The surface our nanobody covers is a largely hydrophobic stretch of a sunflower (Helianthus annuus) FBD domain-containing protein: a strand near the start of the sequence, the loops that follow it, and parts of nearby helices.

Here is the target: MMIVRIWFTQAFNRIHDFNMPVFPNLIDFYIGLDVFRGWSMLPTFFNKMPNLEHITFLDGFLRFPHAQHTFTMRWNPPVEVPPCLRFKMKKIIIVNRETITPKELKLIRYLLKHANHLEILTMNAHKIDPKRREQVLKFYRASKSCQIEFV

And here is the starting nanobody: QVQLVESGGGLVQAGGSLRLSCAASGRTSSISTMGWFRQAQGKEREFVATIILLLGMTYYTNSVKGRFTISRDDATNTVYLQMNSLKPEDTAIYYCAAIAARDLMLTGDPEPYDYWGQGTQVTVSS

Predicted structure:
């Protein structure tokens, strides 16, 4: 089990040459990322954790640094789907606060589309807007046995 | 509460190698990130390399990428800077620095670093 909350300064938001070792024995990962860099770094984390089976997104994806800027950021899926999603991922927990943003919906859609062995996706937020809840329930699921829970 | 002590500096000919060490003591369990900075005479202190200890995630300034390697020894709370293919422009005082924060930060800015060593001189002769 590994628990990480990580910030990147804005100087690093376009740098792709970070180096990190492989964690081949990591099964359970808890992560908090800022929304502006987390999407660009998430494939890197997945690729370095090839046998990851459980991931928890601790604060959703909406963590703002102190500087308030309006950023428009598109989800840019990686060229190849990370191996842990294709072969190993069984459980995804997303701790949302009160809303699901459009950016978060794109990531949820990607995870459901490509996690072939996913058994459960849990959204741990009690006040999710019913319209957003219905959108998530309608997303395509690569795993036929995948359950989506709102707790 | 954290003390950092650098060692391994010295005089070396261009093309040579040196390995700097930074030993951390005190409340080292609070250290999340360590880095190396350098300051040449008459210049501002500049970022060299950083490592997030938990992740082993590293980042280097462009002028040292491919020549310098930051690493750590998990057992001894020591961070190293292996410097290969040294050039006269690498001549500087090298400082070890550390961030003691619960949230991890990858940064080349000096302000977030809470603790600093005394520095060790590296001199590269032509």
């Amino acid at each position: 089990m590994m628990i990480v909350r990580i910030w990147f300064t804005q100087a690093f938001n376009r740098i792709h040459d970070f180096n990190m070792p492989v964690f081949p024995n990591l099964i359970d990962f808890y992560i908090g990322l800022d929304v502006f860099r987390g999407w660009s770094m998430l494939p890197t984390f997945f690729n370095k954790m090839p046998n990851l089976e459980h991931i928890t997104f601790l604060d959703g994806f909406l963590r703002f640094p102190h500087a308030q800027h309006t950023f428009t950021m598109r989800w840019n899926p990686p060229v190849e789907v990370p191996p842990c999603l294709r072969f190993k991922m069984k459980k995804i927990i997303i701790v949302n606060r009160e809303t699901i943003t459009p950016k978060e919906l794109k990531l949820i859609r990607y995870l459901l589309k490509h996690a072939n062995h996913l058994e459960i996706l849990t959204m741990n937020a009690h006040k999710i807007d019913p319209k957003r809840r219905e959108q998530v329930l309608k997303f395509y699921r690569a795993s036929k046995s995948c359950q989506i829970e709102f707790v | 509460q954290v003390q950092l002590v650098e060692s391994g500096g010295g005089l070396v000919q261009a093309g040579g190698s040196l390995r700097l060490s930074c030993a951390a003591s005190g409340r080292t369990s609070s250290i999340s990130t360590m880095g190396w900075f350098r300051q040449a005479q008459g210049k501002e202190r500049e970022f060299v390399a950083t490592i997030i200890l938990l992740l082993g995630m590293t980042y280097y300034t462009n002028s040292v990428k491919g020549r310098f390697t930051i690493s750590r020894d998990d057992a001894t709370n020591t961070v190293y800077l292996q410097m290969n293919s040294l050039k006269p422009e690498d001549t500087a005082i090298y400082y070890c620095a550390a961030i003691a924060a619960r949230d991890l930060m990858l940064t080349g800015d000096p302000e977030p670093y809470d603790y600093w060593g005394q520095g060790t001189q590296v001199t590269v002769s032509s």

Numbering runs sequentially along each chain, with no antibody scheme. All structures and binding effects here are computed rather than measured.

At the outset, the binder's CDR3 pairs with the target strand through backbone hydrogen bonds, while CDR2 lies across target residues including V4, I6, F12, F18 and M20. We compare each variant with the working design, meaning the best one so far.

We begin with L55F/D103M, and predicted affinity decreases. In the starting design, L55 of CDR2 rests against target V4, while D103 of CDR3 lies along target R5 and hydrogen-bonds to W7. The variant cannot be placed reliably, so its contacts are unknown. The ring may crowd its site, and methionine lacks aspartate's hydrogen-bonding oxygens.

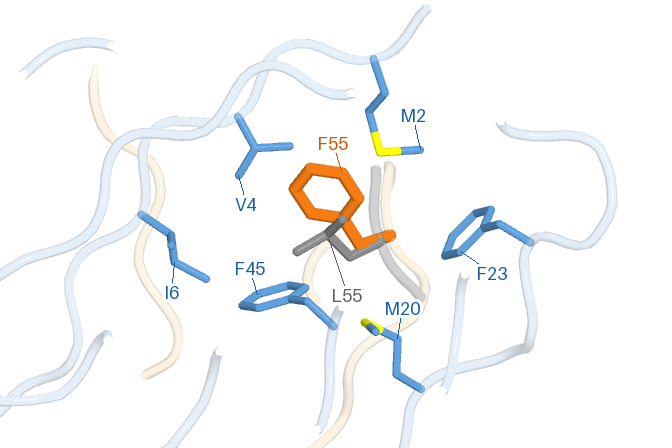
L55F is overlaid on the earlier pose near target V4, M20 and F45, with the old side chain gray, the new one orange and the target residues blue. Throughout, dashed lines are the polar contacts of just the one model drawn; a bond that most other predictions lack is treated as absent in the text.

With L54S/L104N, predicted affinity also decreases. Binder L54 only grazes the target, but L104 covers target V4 and I6 while its backbone bonds to R5 and W7. No dependable pose emerges. Two leucines become polar together, and the more closely engaged position 104 is the likelier source of trouble.

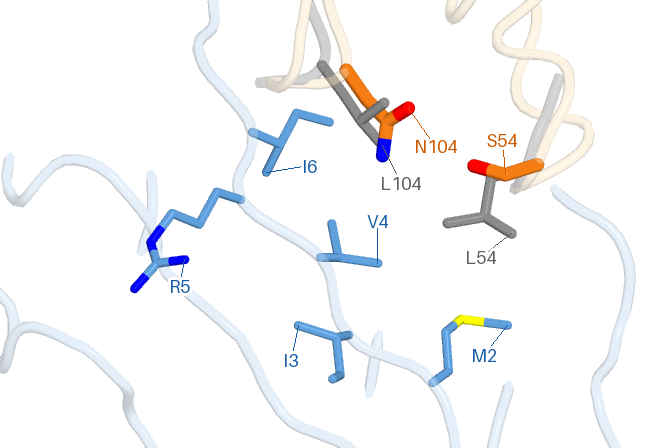
L54S/L104N is laid onto the earlier pose beside target M2 through I6.

Next comes I52M/L106N, which lowers predicted affinity. Binder I52 touches target I6, and binder L106 sits among the target's F8, F12 and F18, its backbone bonded to W7. The new arrangement is uncertain, though a polar amide would seem a poor partner for that cluster of phenylalanines.

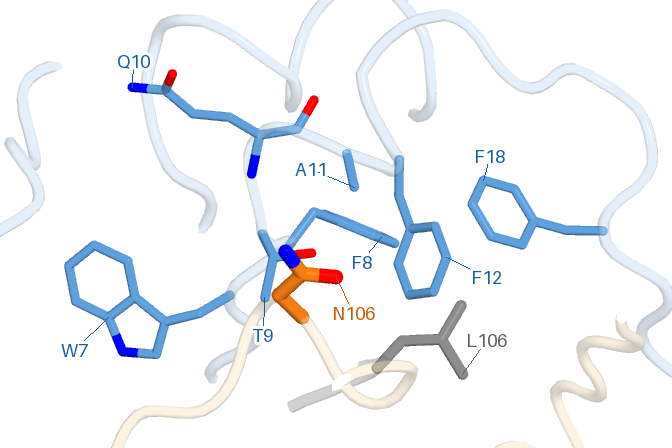
L106N is superimposed on the earlier pose, with target W7, F8, F12 and F18.

What about L104M/L106D? Predicted affinity falls. These replacements remove the binder leucines facing both the target's V4/I6 patch and its phenylalanines, and the model finds no convincing placement. Burying a charged aspartate among aromatic rings would be costly, but we cannot separate that from the effect of the methionine.

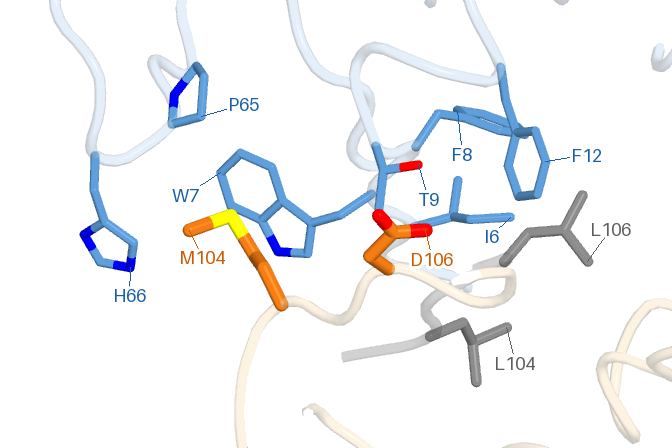
L104M/L106D appears on the earlier pose near target I6, W7, F8 and F12.

Back in CDR2, L55Y/T58K brings a decrease in predicted affinity. Originally, binder L55 meets target V4, and binder T58 pairs its backbone with target N19. We have no trustworthy structure for the variant. Lysine could in principle keep a backbone bond, which casts some suspicion on the bulky tyrosine.

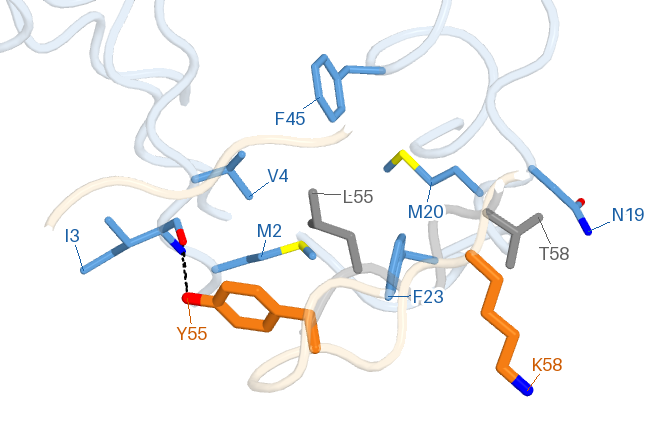
L55Y/T58K is shown with target V4, N19, M20, F23 and F45.

Now take L104T/L106V: predicted affinity increases greatly. Binder T104 keeps leucine's backbone bonds to target R5 and W7 and its contact with I6, giving up V4. Binder V106 retains the target's phenylalanines and the bond to W7, and adds contact with I6 and a backbone bond to T9. In CDR2, L55 picks up target M20, while M57 leaves target F45.

Threonine and valine both branch at the beta carbon and favor an extended backbone. Plausibly, they help CDR3 pair further along the target strand, although neither can take the credit alone. This becomes the working design.

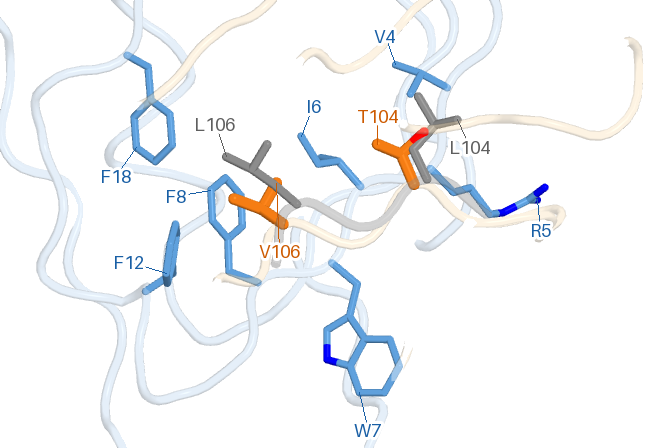
L104T/L106V is shown along target V4 through F8, with F12 and F18.

On that background, L55F/D103A decreases predicted affinity sharply. By now binder L55 nestles among target M2, V4, M20 and F45, and binder D103 forms a salt bridge with target R63. Alanine cannot make that bridge, and phenylalanine may be too bulky for the leucine's site. Without a reliable pose, the explanation stays tentative.

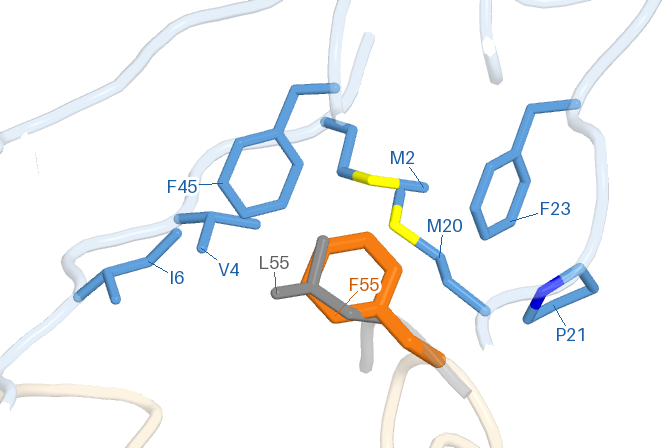
L55F is shown among target M2, V4, M20 and F45.

For T104P/M105W, predicted affinity goes down. Proline has no amide hydrogen to donate, and binder P104 accordingly loses the backbone bond to target R5, keeping the one to W7 and shifting from I6 to V4. Binder W105 touches target W7 and T9 just as methionine does, while binder L55 loses target M20. The interrupted strand pairing looks like the main cost.

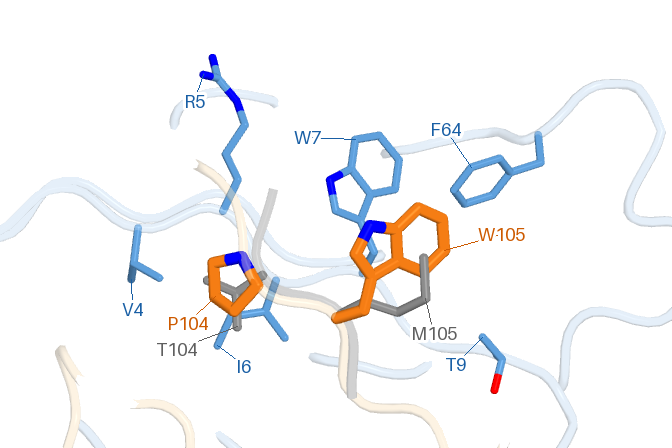
T104P/M105W is drawn beside target V4 through W7 and T9.

The pair L54M/V106S reduces predicted affinity. Binder M54 adds target V4 to the existing M2 contact, but S106 only skims the surface where valine engages the target's phenylalanines and backbone. Elsewhere, binder D103 switches its salt bridge from target R63 to R5, and binder L55 and T104 lose target F45 and I6, respectively. Serine is probably too small and polar to anchor the loop.

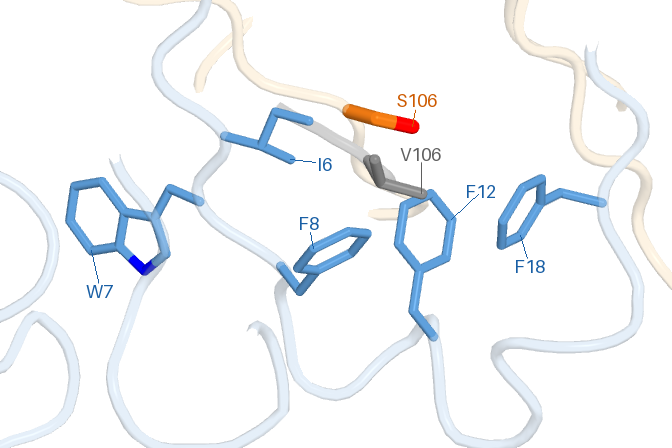
V106S is shown with target I6, W7, F8, F12 and F18.

Two glycines change in G56K/G108T, and predicted affinity increases. Neither glycine makes much contact. Now binder K56 leans on target P21, while binder T108 lies against target Q10 and F12 and hydrogen-bonds to Q10. Binder Y59 also gains target D17, and binder V106 bonds further with target T9, although binder L55 slips off target V4. The new side chains seem to occupy unused surface, and both join the working design.

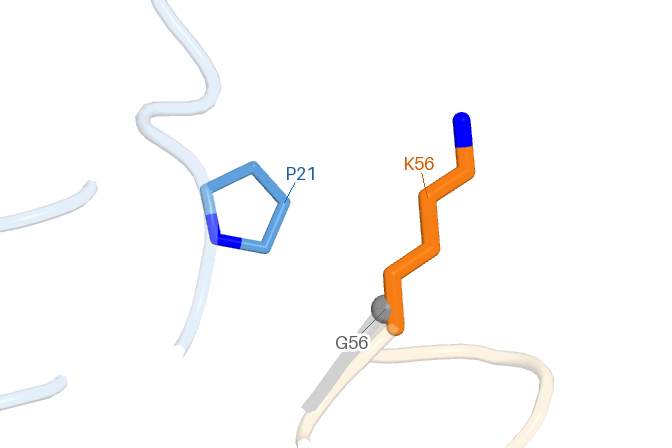
G56K is shown next to target P21.

When we make L55M/V106L, predicted affinity decreases. Binder M55 reaches target V4, I6 and M20 as well as leucine's partners, M2 and F45. Binder L106 stays among the target's phenylalanines but loses I6 and some hydrogen bonding to T9. Nearby in the binder, T104 loses target I6 and T108 stops bonding to target Q10. Perhaps the longer residue at 106 displaces CDR3 enough to outweigh any benefit from methionine's wider reach.

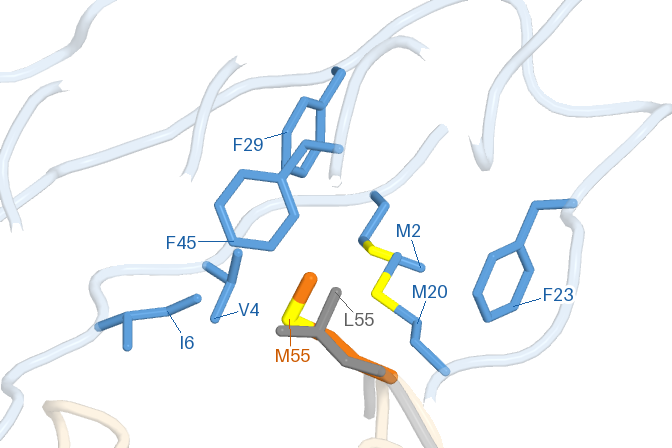
L55M is surrounded by target M2, V4, I6, M20 and F45.

Y59V/T108N likewise lowers predicted affinity. Binder V59 keeps tyrosine's contacts with target F12 and F18 but no longer reaches D17. Binder N108 still touches target F12, yet loses all of threonine's interactions with Q10. Binder V106 also gives up target F18 and some bonding to T9. Either replacement could be responsible, but polarity alone at 108 apparently does not secure the Q10 bonds.

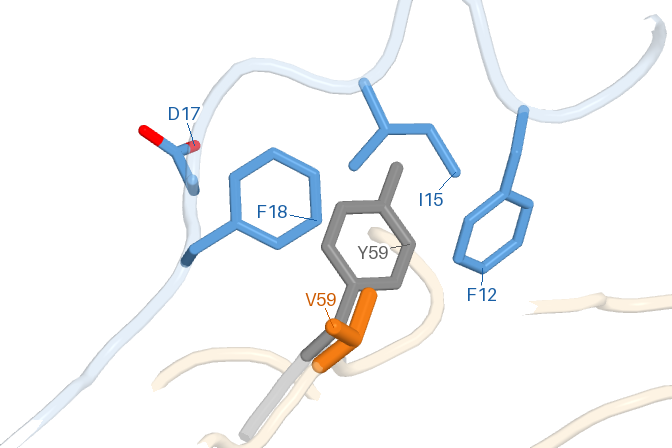
Y59V is shown with target F12, I15, D17 and F18.

Turning to T104L/M105S, we see a decrease in predicted affinity. Binder L104 preserves the backbone pairing and the contact with target I6, and adds V4. Binder S105, however, scarcely reaches target W7, whereas methionine covers both W7 and T9. Binder K65 also comes close to the like-charged target R14. Uncovering the tryptophan is a plausible cost, though the leucine may contribute too.

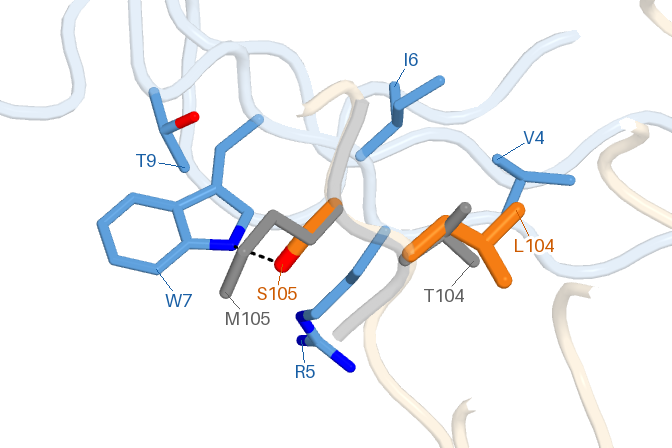
T104L/M105S is drawn along target V4 through W7 and T9.

The same leucine appears in Y59N/T104L, and predicted affinity drops. Again binder L104 adds target V4, while binder N59 keeps target F12 and F18 but loses D17. Binder M57 leaves target M20, and CDR3 sheds some hydrogen bonding to target T9 and Q10. Both shorter replacements for Y59 miss D17, suggesting that tyrosine's reach matters, though neither is tested alone.

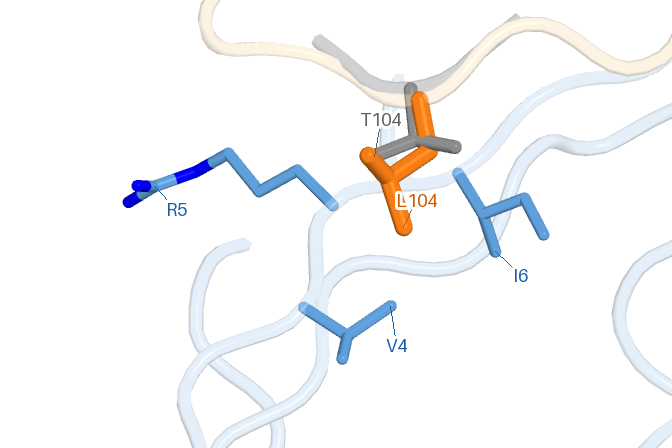
T104L is shown against target V4, R5 and I6.

With T107S/P112K, predicted affinity increases. Binder S107 touches and hydrogen-bonds to target T9 just as threonine does. Binder K112 now rests on T9 too, where proline has no consistent contact. Along the target strand, I6 trades binder T104 and V106 for L55, and binder T104 meets target V4. The added contact or a loop freed of proline may help, but the contacts do not settle the cause. We keep both replacements.

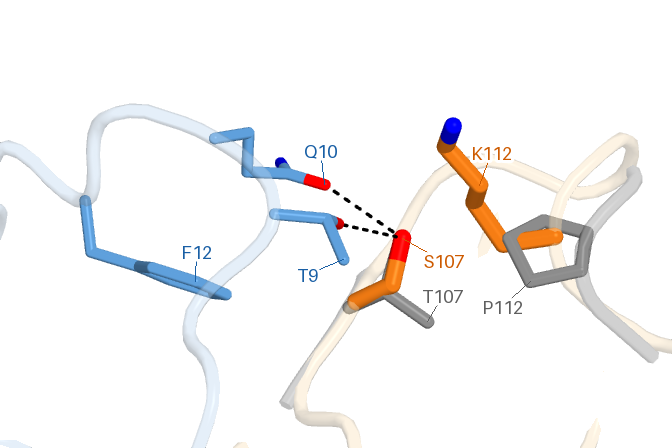
T107S/P112K is shown near target T9, Q10 and F12.

That gives us the best design overall, G56K/L104T/L106V/T107S/G108T/P112K, with a confidently modelled interface and a large increase in predicted affinity over the start.

Its sequence is: QVQLVESGGGLVQAGGSLRLSCAASGRTSSISTMGWFRQAQGKEREFVATIILLLKMTYYTNSVKGRFTISRDDATNTVYLQMNSLKPEDTAIYYCAAIAARDTMVSTDPEKYDYWGQGTQVTVSS

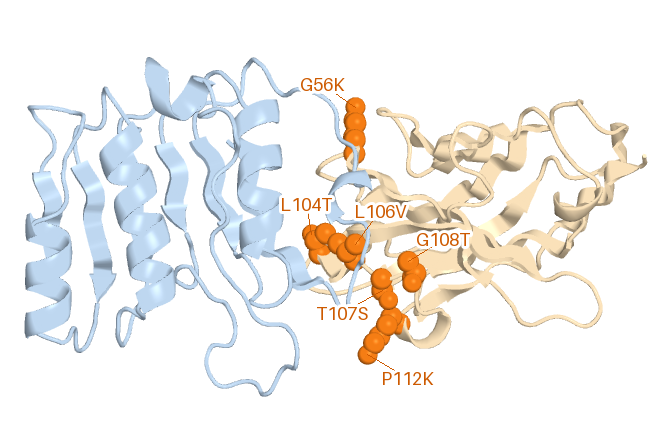
The whole final complex shows the target in pale blue and the binder in pale orange, with side chains that differ from the start as orange spheres.

So what does this target want from a binder? Bearing in mind that the replacements all come in pairs, the predictions favor a CDR3 whose backbone pairs with target R5, W7 and T9, using compact, beta-branched residues: threonine at 104, and valine at 106 against the target's phenylalanines. Around these, they favor methionine at binder 105 over target W7, a small hydroxyl side chain at 107 beside target T9, and threonine at 108 bonding to target Q10. Lysines at binder 56 and 112 extend the contact to target P21 and T9.

In CDR2, the favored design keeps L55 and M57 on hydrophobic surface, T58 paired with the backbone of target N19, and Y59 spanning target F12, D17 and F18. Binder D103 and K65 supply salt bridges to target R63 and D17, respectively. The predictions argue against aromatic rings at binder 55, shorter residues at 59, loss of the acid at 103, proline or longer side chains at 104, and polar or charged groups at 106.